# Substitutions in a nanobody against ribosomal protein S16

The target, 30S ribosomal protein S16 from Candidatus Amesbacteria (possibly one domain of it): MLTIRLAPTGKKGRIQYRISVVENKSKLTGDPVEVLGFYNPHDKQLQCNQDRLKYWVSKGAVVSSKVKSLCLTS

The starting nanobody: QVQLQESGGGLVQAGGSLRLSCAASGRTSSIIEYGWFRQAPGKEREFVTAIHLIFDTINYADSVKGRFTISRDNAKNTAYLQMNSLKPEDTAVYYCAGLAVKLGVIVTLIDYWGQGTQVTVSS

All structures and binding effects described here were computed, and none was measured in a laboratory. Residues are numbered sequentially along each chain, without an antibody numbering scheme.

The site on S16 included strand residues Leu6, Tyr17, Tyr39 and Lys44 to Asn49, helical residues Gln50, Lys66 and Ser69 to Cys71, and loop residues Thr73 and Ser74. All three of the nanobody's binding loops, CDR1, CDR2 and CDR3, reached it. Each variant was made from, and compared with, the best design so far, called the incumbent. Every substitution was in the nanobody.

## p.Ile54Gln

Ile54 in CDR2 rested against the target's helical Lys66, Ser69 and Leu70. With glutamine there, the variant ranked far worse and could not be placed reliably on S16. A polar amide is probably a poor partner for a leucine and the hydrocarbon stem of a lysine.

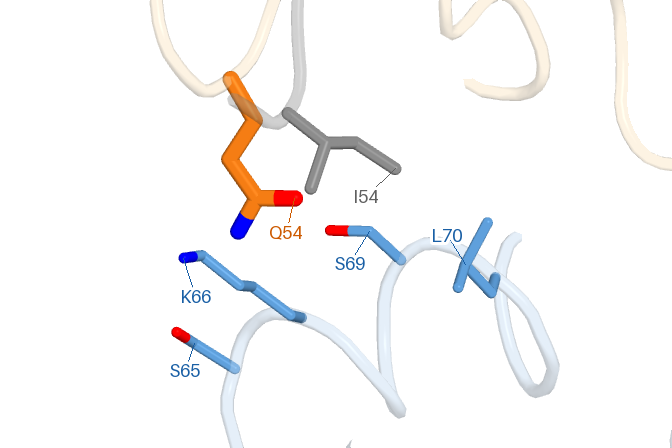
p.Ile54Gln overlaid on the incumbent's pose near target Lys66, Ser69 and Leu70, with the old side chain gray, the new one orange and target residues blue. Dashes in these pictures mark polar contacts in a single prediction; only those that persist from model to model count as bonds in the text.

## p.Leu103Ile

In CDR3, Leu103 only grazed the target's Gln50, Cys71 and Thr73. Its isomer, isoleucine, was predicted to be deleterious, and the binding geometry became uncertain. Such light contacts do not explain the loss, though branching closer to the backbone may have constrained the loop.

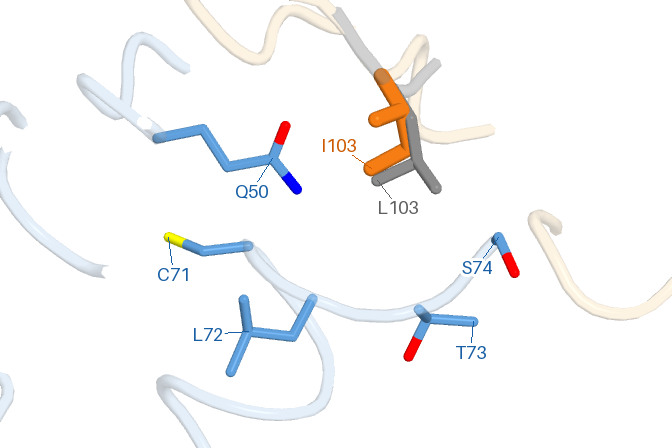
p.Leu103Ile near target Gln50, Cys71 and Thr73.

## p.Val105His and p.Ile106Ala

Val105 formed a backbone-to-backbone hydrogen bond with target Gln50, while Ile106 lay against target Gln47 and Asn49. Changing them to histidine and alanine brought a large predicted loss, with no dependable model of the complex. Alanine would cover less of the strand and histidine might disturb the loop, but their effects could not be separated.

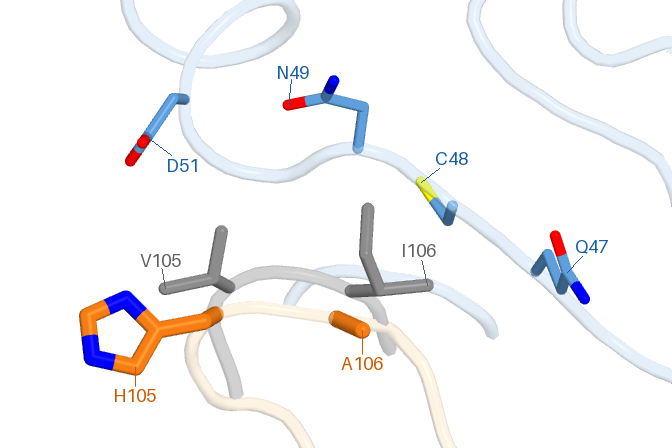
p.Val105His and p.Ile106Ala overlaid on the incumbent's pose near target Gln47, Cys48 and Asn49.

## p.Leu103Asn

Leu103, at the fringe of target Gln50, Cys71 and Thr73, was next changed to asparagine. This variant was a better predicted binder and became the incumbent.

Asn103 hydrogen-bonded to the backbone of target Thr73, although the nanobody's Val107 lost its packing against Cys48. An exposed stretch of backbone offers polar partners that neither leucine nor isoleucine can use, which likely explains the preference for an amide.

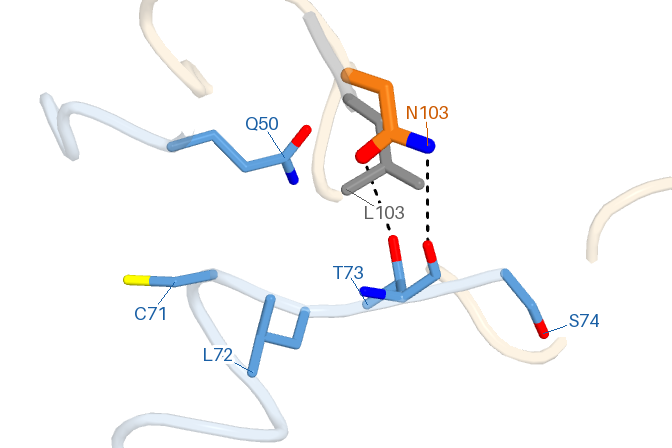
p.Leu103Asn near target Gln50, Cys71 and Thr73.

## p.Val101Thr

Val101 in CDR3 touched the target's Leu70 and Thr73. Threonine, which replaces one methyl group with a hydroxyl, was predicted to be beneficial and was carried forward alongside Asn103.

Thr101 kept the contact with Leu70 and added a hydrogen bond to Thr73. Elsewhere in the nanobody, Arg27 settled against target Ser74, while Phe55 lost touch with Leu6. Threonine seemed to suit this boundary between a nonpolar and a polar neighbor because it offered something to each while retaining valine's shape.

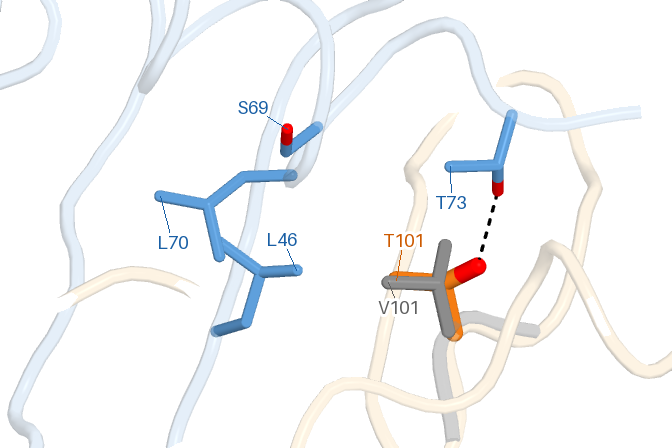
p.Val101Thr near target Leu70 and Thr73.

## p.Phe55His

The ring of Phe55 in CDR2 sat against target Tyr17, Tyr39 and Lys66. Histidine in its place was expected to hurt substantially.

His55 still reached Tyr17 and Lys66, but not Tyr39, and the nanobody shifted on the target. Its Ile32 also lost Tyr39, and its Arg27 lost a hydrogen bond to Thr73. The smaller, more polar ring probably filled this aromatic patch too poorly to hold the surrounding contacts in place.

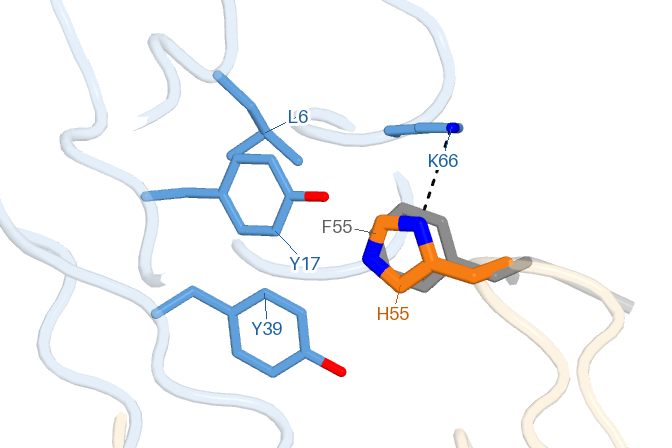
p.Phe55His near target Leu6, Tyr17, Tyr39 and Lys66.

## p.Thr108Tyr

Thr108 in CDR3 made only marginal contact with target Leu46. The tyrosine variant ranked much worse. Tyr108 did no more than brush the same leucine, so the contacts did not account for the drop. Threonine favors extended backbone shapes and may have supported the loop itself.

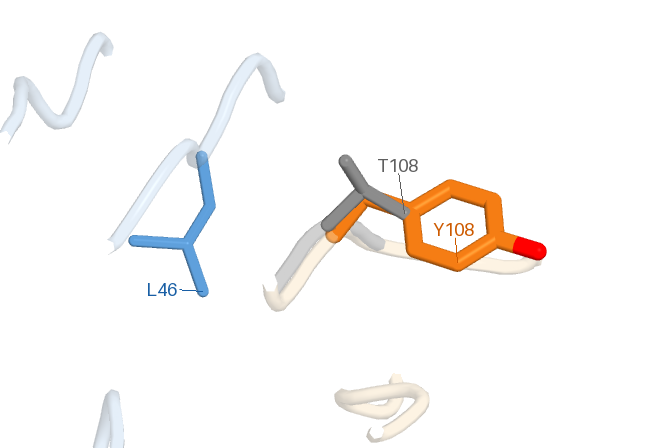
p.Thr108Tyr near target Leu46.

## p.Val107Ala

Val107 joined its backbone to that of target Cys48 through a hydrogen bond and leaned against Gln50. Trimming it to alanine gave a far poorer predicted binder with no well-defined placement. Alanine can make the same backbone bond in principle, so valine's nonpolar bulk and preference for extended conformations probably mattered too.

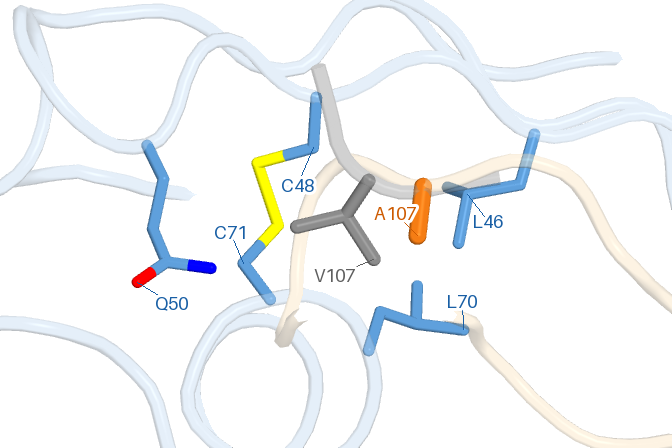
p.Val107Ala overlaid on the incumbent's pose near target Cys48 and Gln50.

## p.Glu33Lys

Glu33 in CDR1 formed a salt bridge with target Lys44. Reversing its charge with lysine was predicted to be strongly deleterious, and no trustworthy complex emerged. The likely cause was electrostatic: an attractive pair would have become two neighboring positive charges.

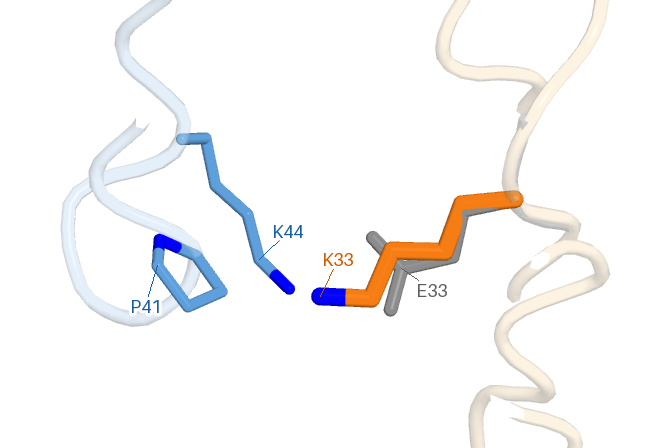
p.Glu33Lys overlaid on the incumbent's pose near target Pro41 and Lys44.

## p.Ile54Asn and p.Thr108Phe

Asparagine replaced Ile54, which contacted target Lys66, Ser69 and Leu70, and phenylalanine replaced Thr108, at the edge of target Leu46. Together they produced a steep predicted loss and an unresolved binding mode. An amide at 54 and an aromatic ring at 108 had each fared badly before, so either could have been responsible.

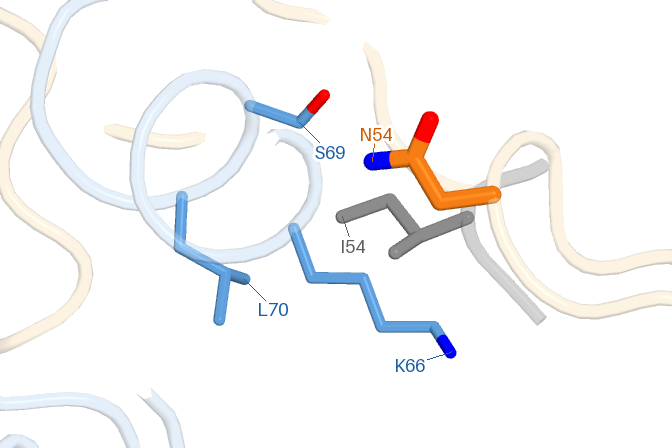
p.Ile54Asn overlaid on the incumbent's pose near target Lys66, Ser69 and Leu70.

## p.Phe55Tyr and p.Val107Thr

This variant introduced hydroxyls at Phe55, beside target Tyr17, Tyr39 and Lys66, and at Val107, beside target Cys48 and Gln50. It ranked far below the incumbent and lacked a reliable pose. Burying a hydroxyl without a hydrogen-bond partner is costly, and that might have happened at either position.

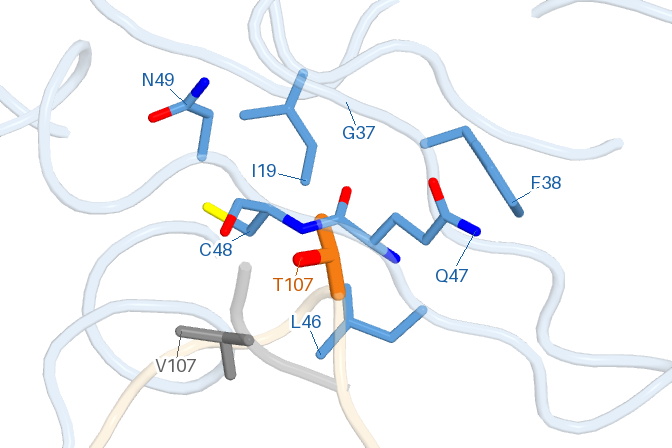
p.Val107Thr overlaid on the incumbent's pose near target Leu46, Gln47, Cys48 and Asn49.

## p.Leu109Lys

Leu109 in CDR3 nestled against the target strand at Lys44, Gln45 and Leu46. Lysine was expected to hurt badly, and the nanobody's position became uncertain. The substitution would have traded compact hydrophobic packing for a charge near Lys44, a plausible source of the loss.

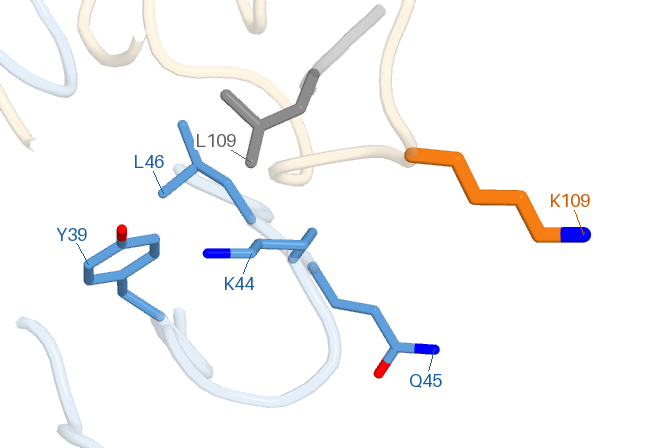
p.Leu109Lys overlaid on the incumbent's pose near target Lys44, Gln45 and Leu46.

## p.Gly104Asn and p.Thr108Trp

Gly104 and Thr108 had only glancing contacts, with target Gln50 and Leu46 respectively. Replacing them with asparagine and tryptophan gave a much poorer predicted binder.

Asn104 found no stable partner on S16. Trp108 did reach target Lys44, but the nanobody's Arg27 and Thr101 both lost their hydrogen bonds to Thr73. Either the bulky ring or the loss of glycine's flexibility could have disturbed the fit.

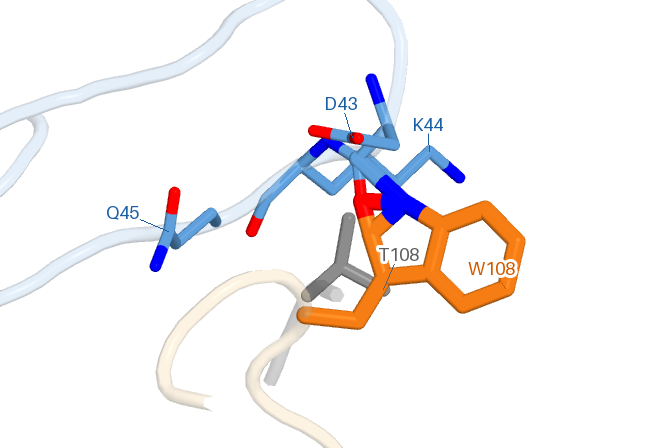
p.Thr108Trp near target Asp43, Lys44 and Gln45, with the incumbent overlaid on the variant's pose.

## p.Thr101Asn

Thr101 touched target Leu70 and hydrogen-bonded to target Thr73. Asparagine here was a predicted loss.

Asn101 bonded to the backbone of Ser69 and Leu70 and lay against Thr73, and the nanobody's Phe55 regained Leu6. However, the packing with Leu70 and the bond to Thr73 disappeared, and the nanobody's Arg27 lost its bond to Thr73 and its packing against Ser74. The new bonds apparently did not compensate for threonine's combination of shape and polarity.

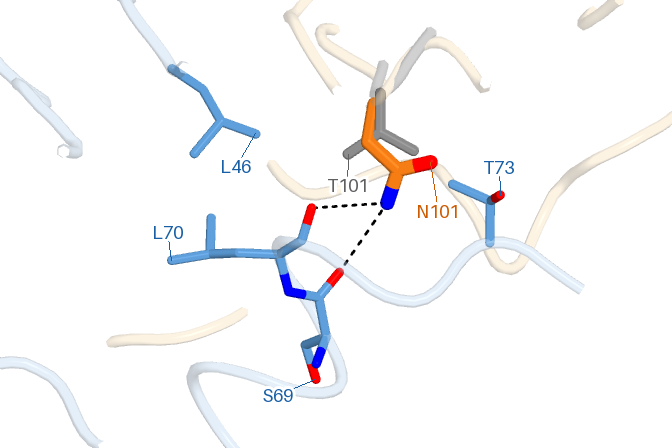
p.Thr101Asn near target Ser69, Leu70 and Thr73.

## p.Leu109Trp

Leu109, against target Lys44, Gln45 and Leu46, was enlarged to tryptophan. The result ranked far worse, without a convincing placement on S16. Tryptophan is also largely hydrophobic, which suggests that size and shape mattered here as well.

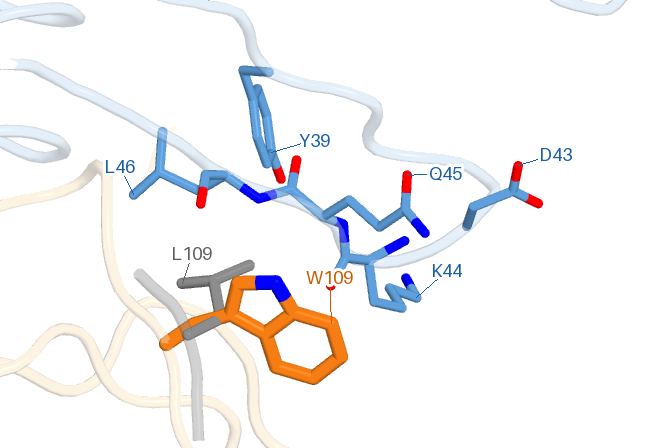
p.Leu109Trp overlaid on the incumbent's pose near target Tyr39, Lys44, Gln45 and Leu46.

## p.Leu109Glu

Glutamate was then tried in place of Leu109, beside the same three target residues. It was predicted to be highly deleterious and left the pose undetermined, despite the positive Lys44 nearby. With both charges and a large ring disfavored, the simplest inference was that this spot suited a medium-sized aliphatic side chain.

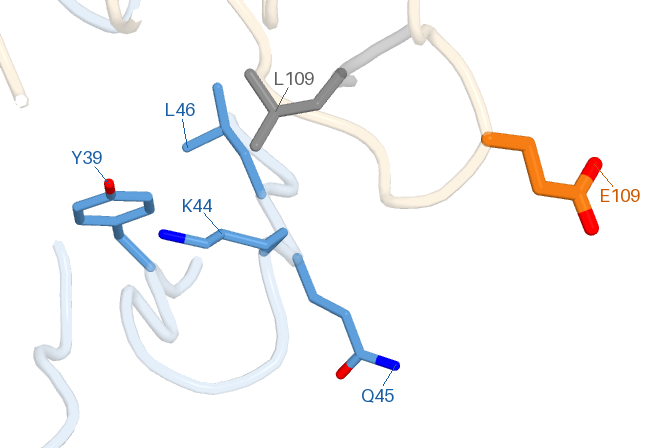
p.Leu109Glu overlaid on the incumbent's pose near target Lys44, Gln45 and Leu46.

## p.Val105Pro and p.Asp111Trp

Proline replaced Val105, whose backbone bonded to target Gln50, and tryptophan replaced Asp111, which had no persistent target contact. The pair was expected to help, and the variant became the incumbent.

Pro105 preserved the backbone bond, necessarily through its carbonyl, since proline has no amide hydrogen. Trp111 just skimmed target Lys44, and the nanobody's Glu33 added packing to its salt bridge with that lysine. Proline may have stiffened the loop, or tryptophan may have improved the fit around Lys44, but neither was tested alone.

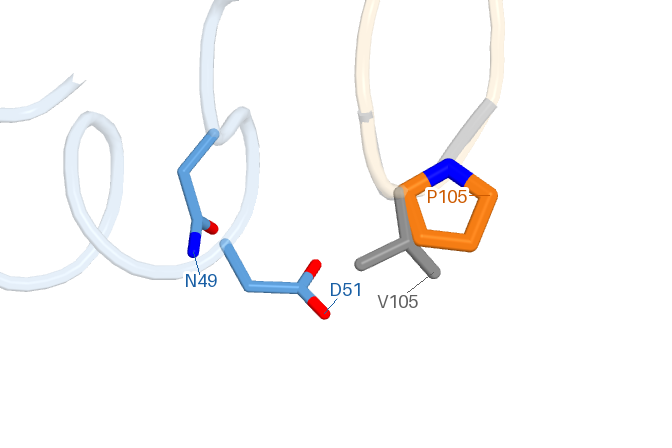
p.Val105Pro near target Asn49 and Asp51.

## The resulting design

The best design overall: QVQLQESGGGLVQAGGSLRLSCAASGRTSSIIEYGWFRQAPGKEREFVTAIHLIFDTINYADSVKGRFTISRDNAKNTAYLQMNSLKPEDTAVYYCAGLATKNGPIVTLIWYWGQGTQVTVSS

It carried p.Val101Thr, p.Leu103Asn, p.Val105Pro and p.Asp111Trp, all in CDR3. It ranked far better than the starting nanobody, and its interface was predicted with confidence.

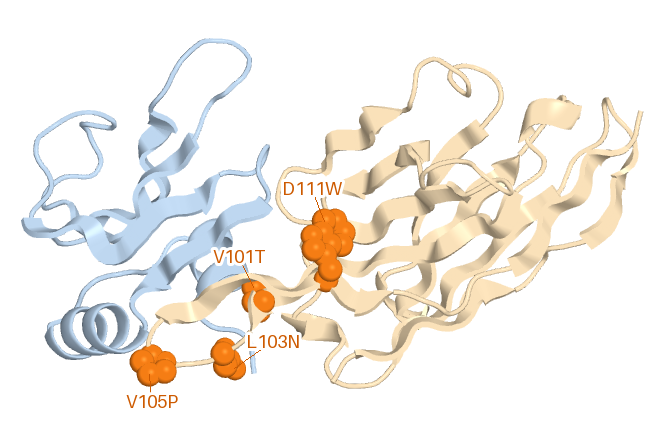
The whole final complex, with the target pale blue, the nanobody pale orange and side chains that differ from the start as orange spheres.

## What this target wants

The predictions favored keeping the nanobody's nonpolar anchors: Ile54 against the target helix at Lys66, Ser69 and Leu70, Phe55 among Leu6, Tyr17, Tyr39 and Lys66, and Leu109 against Lys44 to Leu46. They also favored valine at 107, with its backbone bonded to target Cys48, and an acid at 33 opposite target Lys44. The nanobody's Ile32 and His52 met target Tyr39 and its Leu99 met Lys44, but these were never varied.

Around target Thr73, the models preferred small polar side chains matched to their surroundings: threonine at 101, which also touched Leu70, and asparagine at 103, which reached the backbone. Proline at 105 and tryptophan at 111 were supported only as a pair.

The predictions argued against amides at 54, histidine at 55, alanine at 107, a positive charge at 33, aromatic rings at 108, and charge or extra bulk at 109. Overall, they favored adding hydrogen bonds around Thr73 while leaving the hydrophobic anchors, backbone pairing and salt bridge intact.